The target is an HPt domain-containing protein from Alphaproteobacteria.

Target sequence: MISWRCREDSMMLELQDLVQRLEATGRQILETPTQLDLHRDLLQLIHQISVLARAPDLPLFLRSGAKDIETSAVRVARTLEAPASPDLAEIVREMQASLEALRSAIERGRA

Its site is a surface formed by helices, and the starting design is a 69-residue minibinder that lays two helices against it.

Starting sequence: MKEAKKKLKKAKKRYNRLRRRLRRYLILFMDGPEDVDPEDIEELIKEVSRELDRTIKEMRKYQKEIEKE

Predicted structure:
Amino acid sequence: MISWRCREDSMMLELQDLVQRLEATGRQILETPTQLDLHRDLLQLIHQISVLARAPDLPLFLRSGAKDIETSAVRVARTLEAPASPDLAEIVREMQASLEALRSAIERGRA
Amino acid sequence: MKEAKKKLKKAKKRYNRLRRRLRRYLILFMDGPEDVDPEDIEELIKEVSRELDRTIKEMRKYQKEIEKE
Repeated sequence: MISWRCREDSMMLELQDLVQRLEATGRQILETPTQLDLHRDLLQLIHQISVLARAPDLPLFLRSGAKDIETSAVRVARTLEAPASPDLAEIVREMQASLEALRSAIERGRA
Repeated sequence: MKEAKKKLKKAKKRYNRLRRRLRRYLILFMDGPEDVDPEDIEELIKEVSRELDRTIKEMRKYQKEIEKE
């Protein structure tokens, strides 16, 4: 009983850290979309959140939020592949809105 | 000078190919068919990620060489 609760708390902390890192990456993309590392950093974060979204111990109420992040982050990554897309800022802000929703769900789950 | 610009151009093409491939592998990991083992896809992700890191390092090297001119 106690061990599964500690593991669930650890996973929620991991998810929270990924959300913070994705939020930071999103802000950097809006400021300097041509930085070489930003696309690669985003792709690494997408991989990490997709692994966590499929972990059997992730609470069910967080899974849909994590999958929404996968979808929106992949859209940002795809948009960065094209030169100077006029939609980039809108698509990044959509990812940021999904991140805020997931952050709120994590905070409710920890309360 | 001219050689560094040519090498940067080649590295940029490789960079673009690698990041598109990585995104496609990520999509397969997320939504791949049942007969595709996600563990095999994860190994491809790791391999492409290492190549991408090396390519970014090369691009930085060539960019610095151009800026010294």

The site includes target residues from L36 to R54, along with E70, V74, R78 and E81. Nothing here is measured: every structure and outcome is a computed prediction. Substituted residues always belong to the binder, and the residues they touch belong to the target.

Binder M30 rests against target S50, R54, E70 and V74, and R60 forms a salt bridge with D37. Is the M30D, R60M variant predicted to bind more strongly than the starting design? No, far more weakly. No reliable pose emerges, so the new contacts are unknown. Burying a charge in place of methionine may be costly, as may losing the salt bridge.

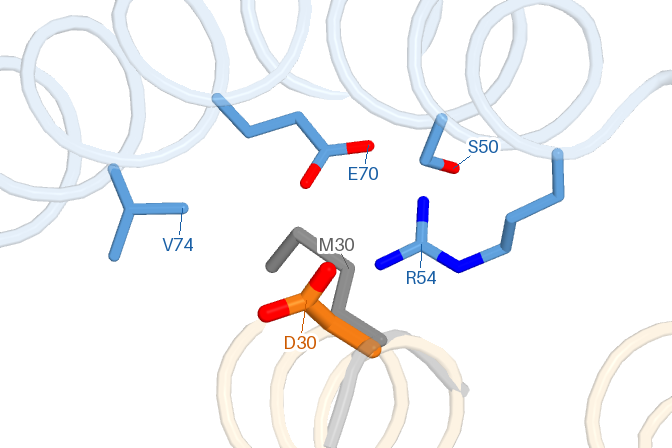
M30D is overlaid on the earlier pose, with the old side chain gray, the new one orange and target S50, R54, E70 and V74 blue. The close-ups each come from a single predicted structure, whose polar contacts are dashed; a bond that most other predictions lack is treated as absent in the text.

Binder R19 hydrogen-bonds to H39 and the backbone of L80, and E42 to H47. Do R19N and E42S make a better, worse or equivalent binder? Worse, by prediction. N19 keeps the H39 bond and meets L43 but loses L80, while S42 only grazes H47. The shorter side chains probably cannot reach all the old partners.

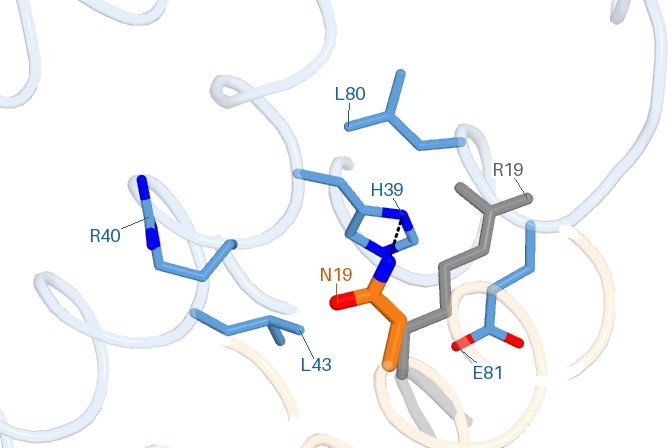
R19N is shown with target H39, L43 and L80.

Binder Y15 brushes L36 and H39, R19 bonds to H39 and L80, and L52 leans on R40. Would Y15N, R19L and L52M help or hurt the interaction? They are predicted to hurt it badly. N15 has no lasting contact, L19 lies against H39 and R40, and M52 stays on R40. Binder R20 also lets go of E81. Lost polar contacts may contribute, but no single substitution can be blamed.

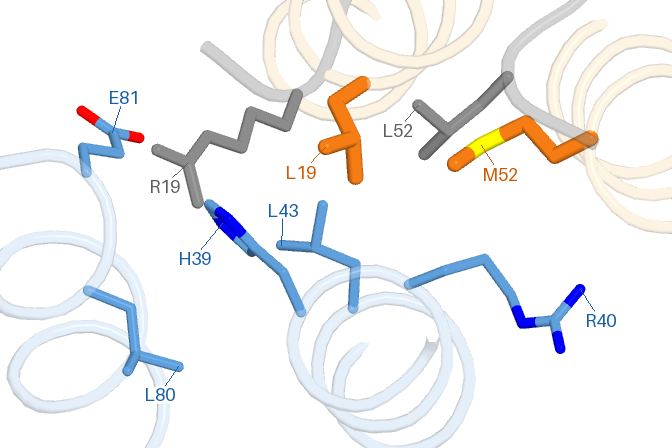
R19L and L52M are shown with target H39, R40 and L43.

Neither N16 nor S49 of the binder holds a stable contact. What is the expected effect of N16R and S49E? Binding is expected to improve, and this variant becomes the running best. R16 remains unengaged, but E49 settles against Q44 and H47 and hydrogen-bonds to the histidine. Glutamate's longer reach is the likeliest explanation, though the substitutions are not tested apart.

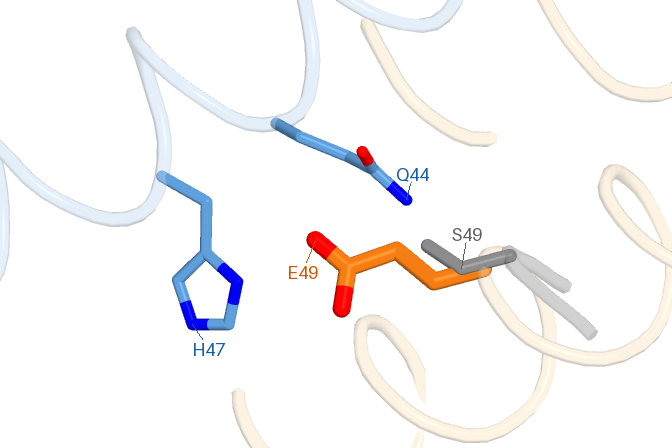
S49E is shown with target Q44 and H47.

Binder K2 has no steady partner, D53 pairs with R40, and I56 sits against L36 and R40. Would you expect K2E, D53N and I56L to loosen the binder's hold? Yes, the modelled hold loosens greatly. The binder adopts a different pose, with E2 free, N53 grazing L36 and L56 on T34. Removing the charge that faces R40 may help dislodge it in this combination.

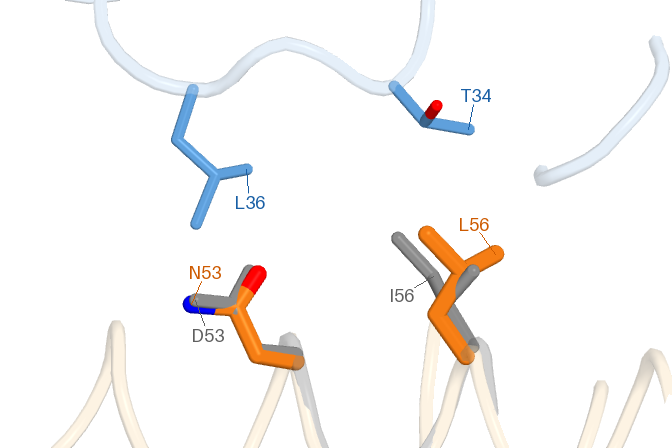
I56L and D53N are shown on superimposed binders with target T34 and L36.

Binder F29 covers S50, V51 and R54, E42 bonds to H47, and I56 touches L36 and R40. What do F29W, E42Q and I56D do to predicted affinity? They lower it sharply. W29 and Q42 keep the same partners, but D56 lands near target D37. Repulsion between these carboxylates, in place of hydrophobic packing, is a plausible cause.

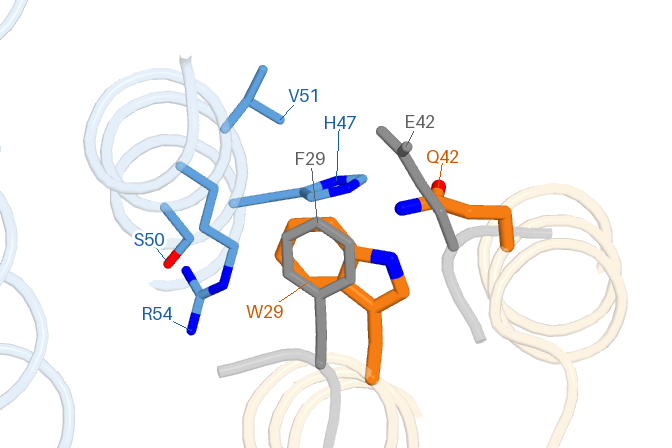
F29W and E42Q are shown with target H47, S50, V51 and R54.

Binder I45 touches H47, E49 engages Q44 and H47, and D53 pairs with R40. Is the I45Q, E49S, D53Q variant a stronger binder than the running best? No, it is predicted to be much weaker. The pose shifts, leaving Q45 scarcely in reach of H47, S49 of R40 and Q44, and Q53 of R40. The second helix appears to lose packing and polar anchors together.

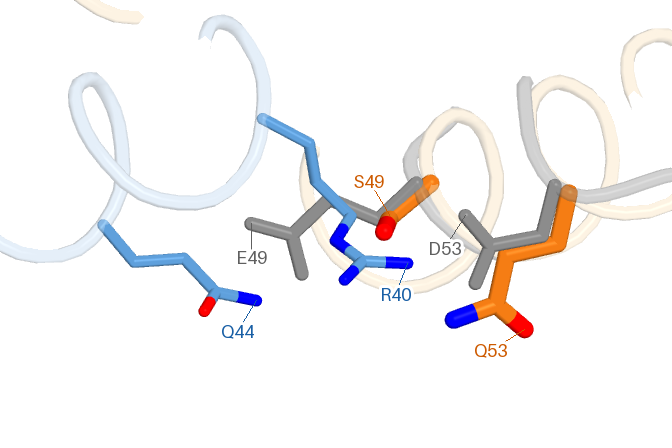
E49S and D53Q are shown on superimposed binders with target R40 and Q44.

Binder Y15 rests on L36 and bonds to its backbone, R19 bonds to H39, and E58 has no regular contact. Do Y15A, R19L and E58L make a better, worse or equivalent binder? Better, as computed, and all three carry forward into the running best. A15 only skims L36 and L58 stays free, while L19 nestles among L36, H39, R40 and L43. Binder R16 now reaches L36. R19L also appears in an earlier, much poorer variant, so its value probably depends on its neighbors: a small alanine may let leucine settle into this patch.

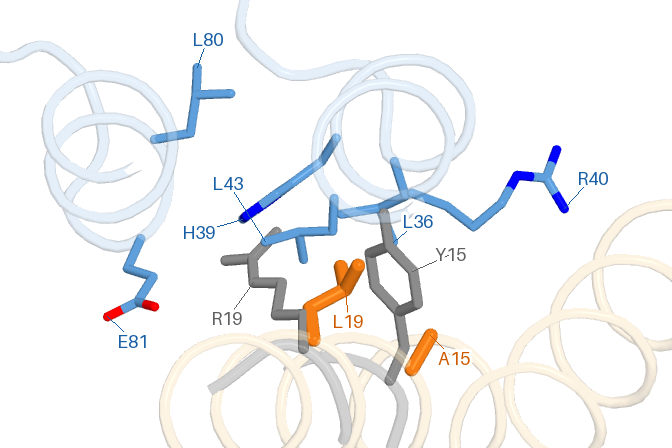
R19L and Y15A are shown with target L36, H39, R40 and L43.

Binder R24 lacks a stable partner, and I56 now touches D37 and R40. Would R24D and I56L help or hurt? Neither, really, in the prediction, so the running best stands. D24 stays unengaged, and L56 keeps both partners and adds L36. A similar hydrophobic side chain seems acceptable in this setting.

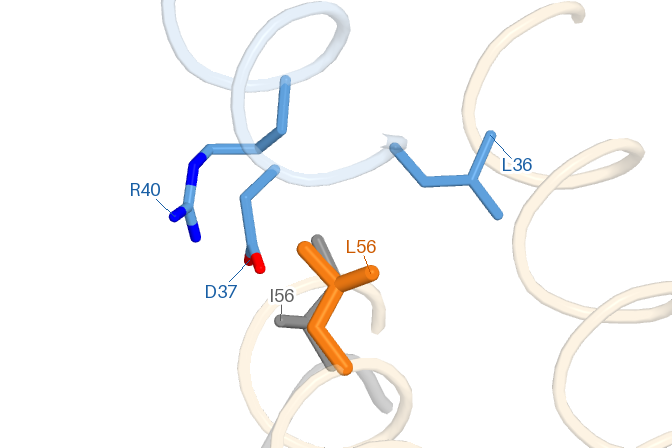
I56L is shown with target L36, D37 and R40.

Binder R23 lies against R78 and forms a salt bridge with E81, F29 covers S50, V51 and R54, and D53 engages R40 and Q44. What is the expected effect of R23L, F29Y and D53N? Binding is expected to diminish greatly. In a shifted pose, L23 meets L43, A77 and R78, Y29 retains only S50, and N53 hardly reaches its partners. Losing the salt bridges to E81 and R40 together may unseat the binder.

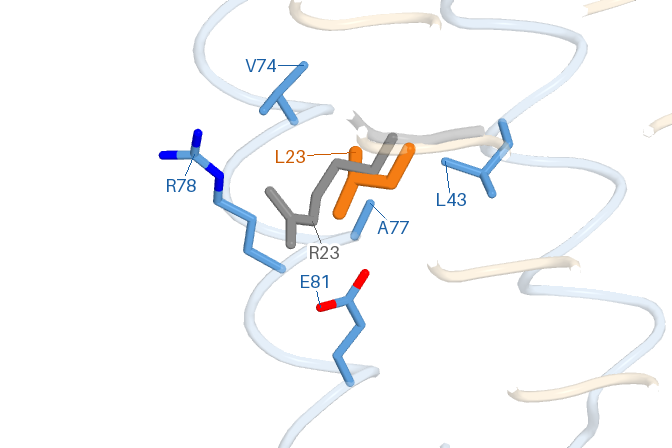
R23L is shown with target L43, A77, R78 and E81.

Binder E42 bonds to H47, I56 touches D37 and R40, and E65 has no lasting contact. Would you expect E42L, I56L and E65I to loosen the hold? Yes, the predicted hold is far looser. L42 grazes H47, L56 keeps only R40, and I65 stays free. Elsewhere, binder L26, F29 and I45 lose contact with target I46, S50 and H47, respectively. The contacts do not reveal which substitution causes this wider disturbance.

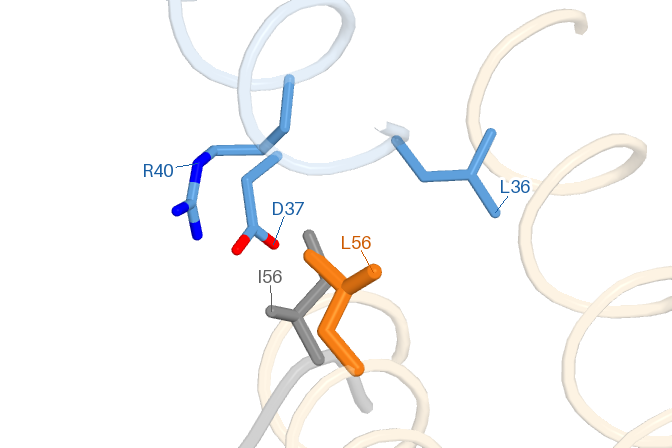
I56L is drawn beside target L36, D37 and R40.

Binder F29 covers S50, V51 and R54, while D53 pairs with R40 and bonds to Q44. What do F29Y and D53N alone do to predicted affinity? They leave it about unchanged and are not kept. Y29 rests on S50 and R54, and N53 hydrogen-bonds to R40 and Q44, apparently standing in for the salt bridge. The comparison singles out R23L as the damaging addition in the earlier variant, at least alongside these two.

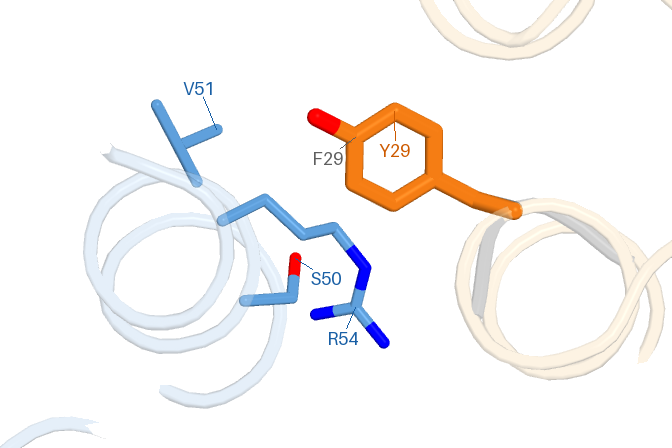
F29Y is shown with target S50, V51 and R54.

Binder I27 touches V74, and E42 bonds to H47. Is the I27V, E42L variant a stronger binder than the running best? No, it is predicted to be roughly equivalent and is set aside. V27 still reaches V74, while L42 only brushes H47. The hydrogen bond from E42 thus seems dispensable here, perhaps because binder E49 also holds that histidine.

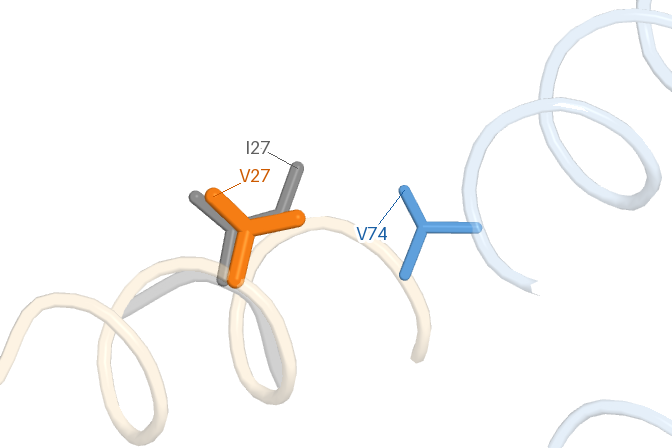
I27V is shown with target V74.

Binder R24 has no steady partner, and M59 leans on L36. Do R24D and M59I make a better, worse or equivalent binder? About equivalent, as modelled, so the running best stays. D24 remains free, I59 just skims L36, and binder R16 and L19 lose their contact with it. This edge of the site appears forgiving.

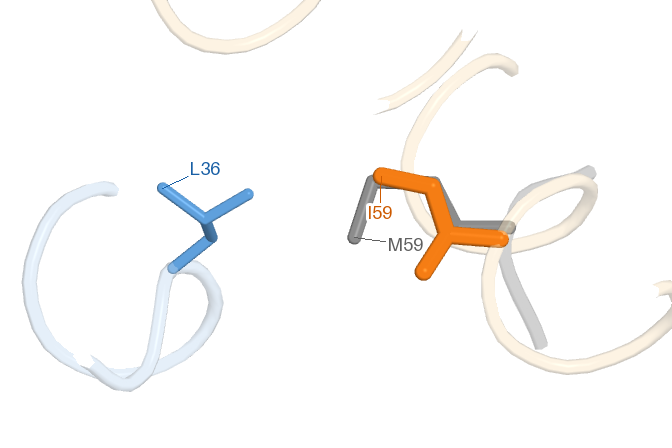
M59I is shown with target L36.

Binder L19 sits among L36, H39, R40 and L43, and L26 against L43, I46 and H47. Would L19N and L26M help or hurt? They are predicted to hurt. N19 hydrogen-bonds to H39 and keeps L43 but gives up L36 and R40, while M26 loses L43. The new bond probably does not repay the lost leucine packing.

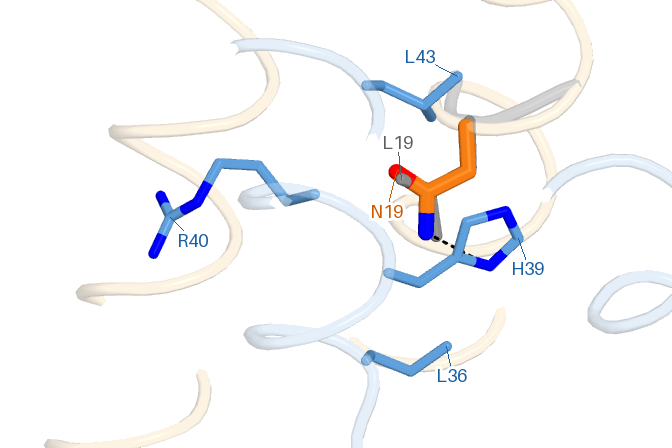
L19N is shown with target L36, H39, R40 and L43.

Binder L22 touches L43, and E49 engages Q44 and H47. What is the expected effect of L22F and E49Y? Binding is expected to fall steeply. The pose moves, and neither new residue finds a stable contact. The aromatic rings may be too bulky for this closely fitted stretch.

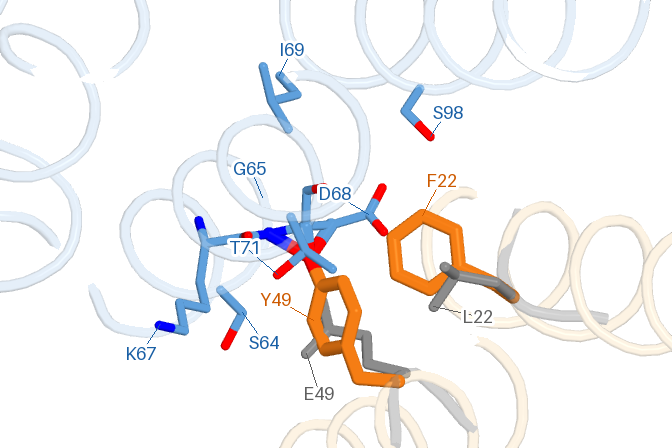
E49Y and L22F are shown on superimposed binders with target S64, K67, D68 and T71.

The best design overall carries Y15A, N16R, R19L, S49E and E58L, and is predicted to bind far better than the start.

Final sequence: MKEAKKKLKKAKKRARRLLRRLRRYLILFMDGPEDVDPEDIEELIKEVERELDRTIKLMRKYQKEIEKE

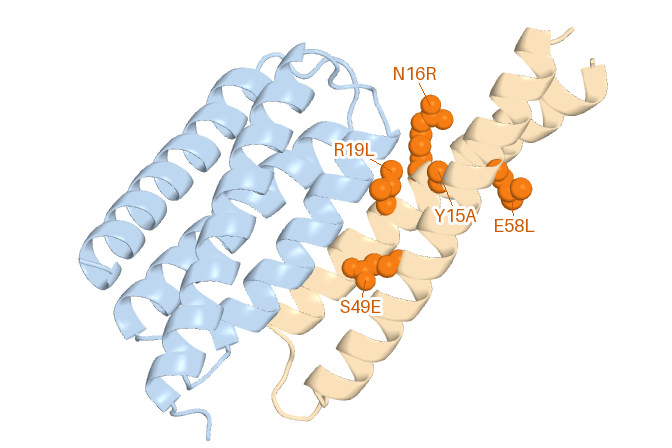
The final complex shows the target in pale blue, the binder in pale orange and the substituted side chains as orange spheres.

Against this target, the predictions favor a hydrophobic face on the binder's first helix: leucines at 19, 22 and 26 around target L43, an aliphatic residue at 27 against V74, and an aromatic at 29 with methionine at 30 near S50 and R54. Leucine at 19 does best in designs that also have alanine at 15. Beside this face, they favor arginine at 23, near target E81.

On the second helix, they favor glutamate at 49 for target Q44 and H47, isoleucine at 45 against H47, a hydrogen-bond acceptor such as aspartate at 53 for R40, and an aliphatic residue at 56. Binder positions 24, 42 and 59 tolerate change in some settings. The poorer variants suggest avoiding aspartate at 30 or 56, asparagine at 19, leucine at 23 and bulky rings at 22 and 49, although each appears only alongside other substitutions.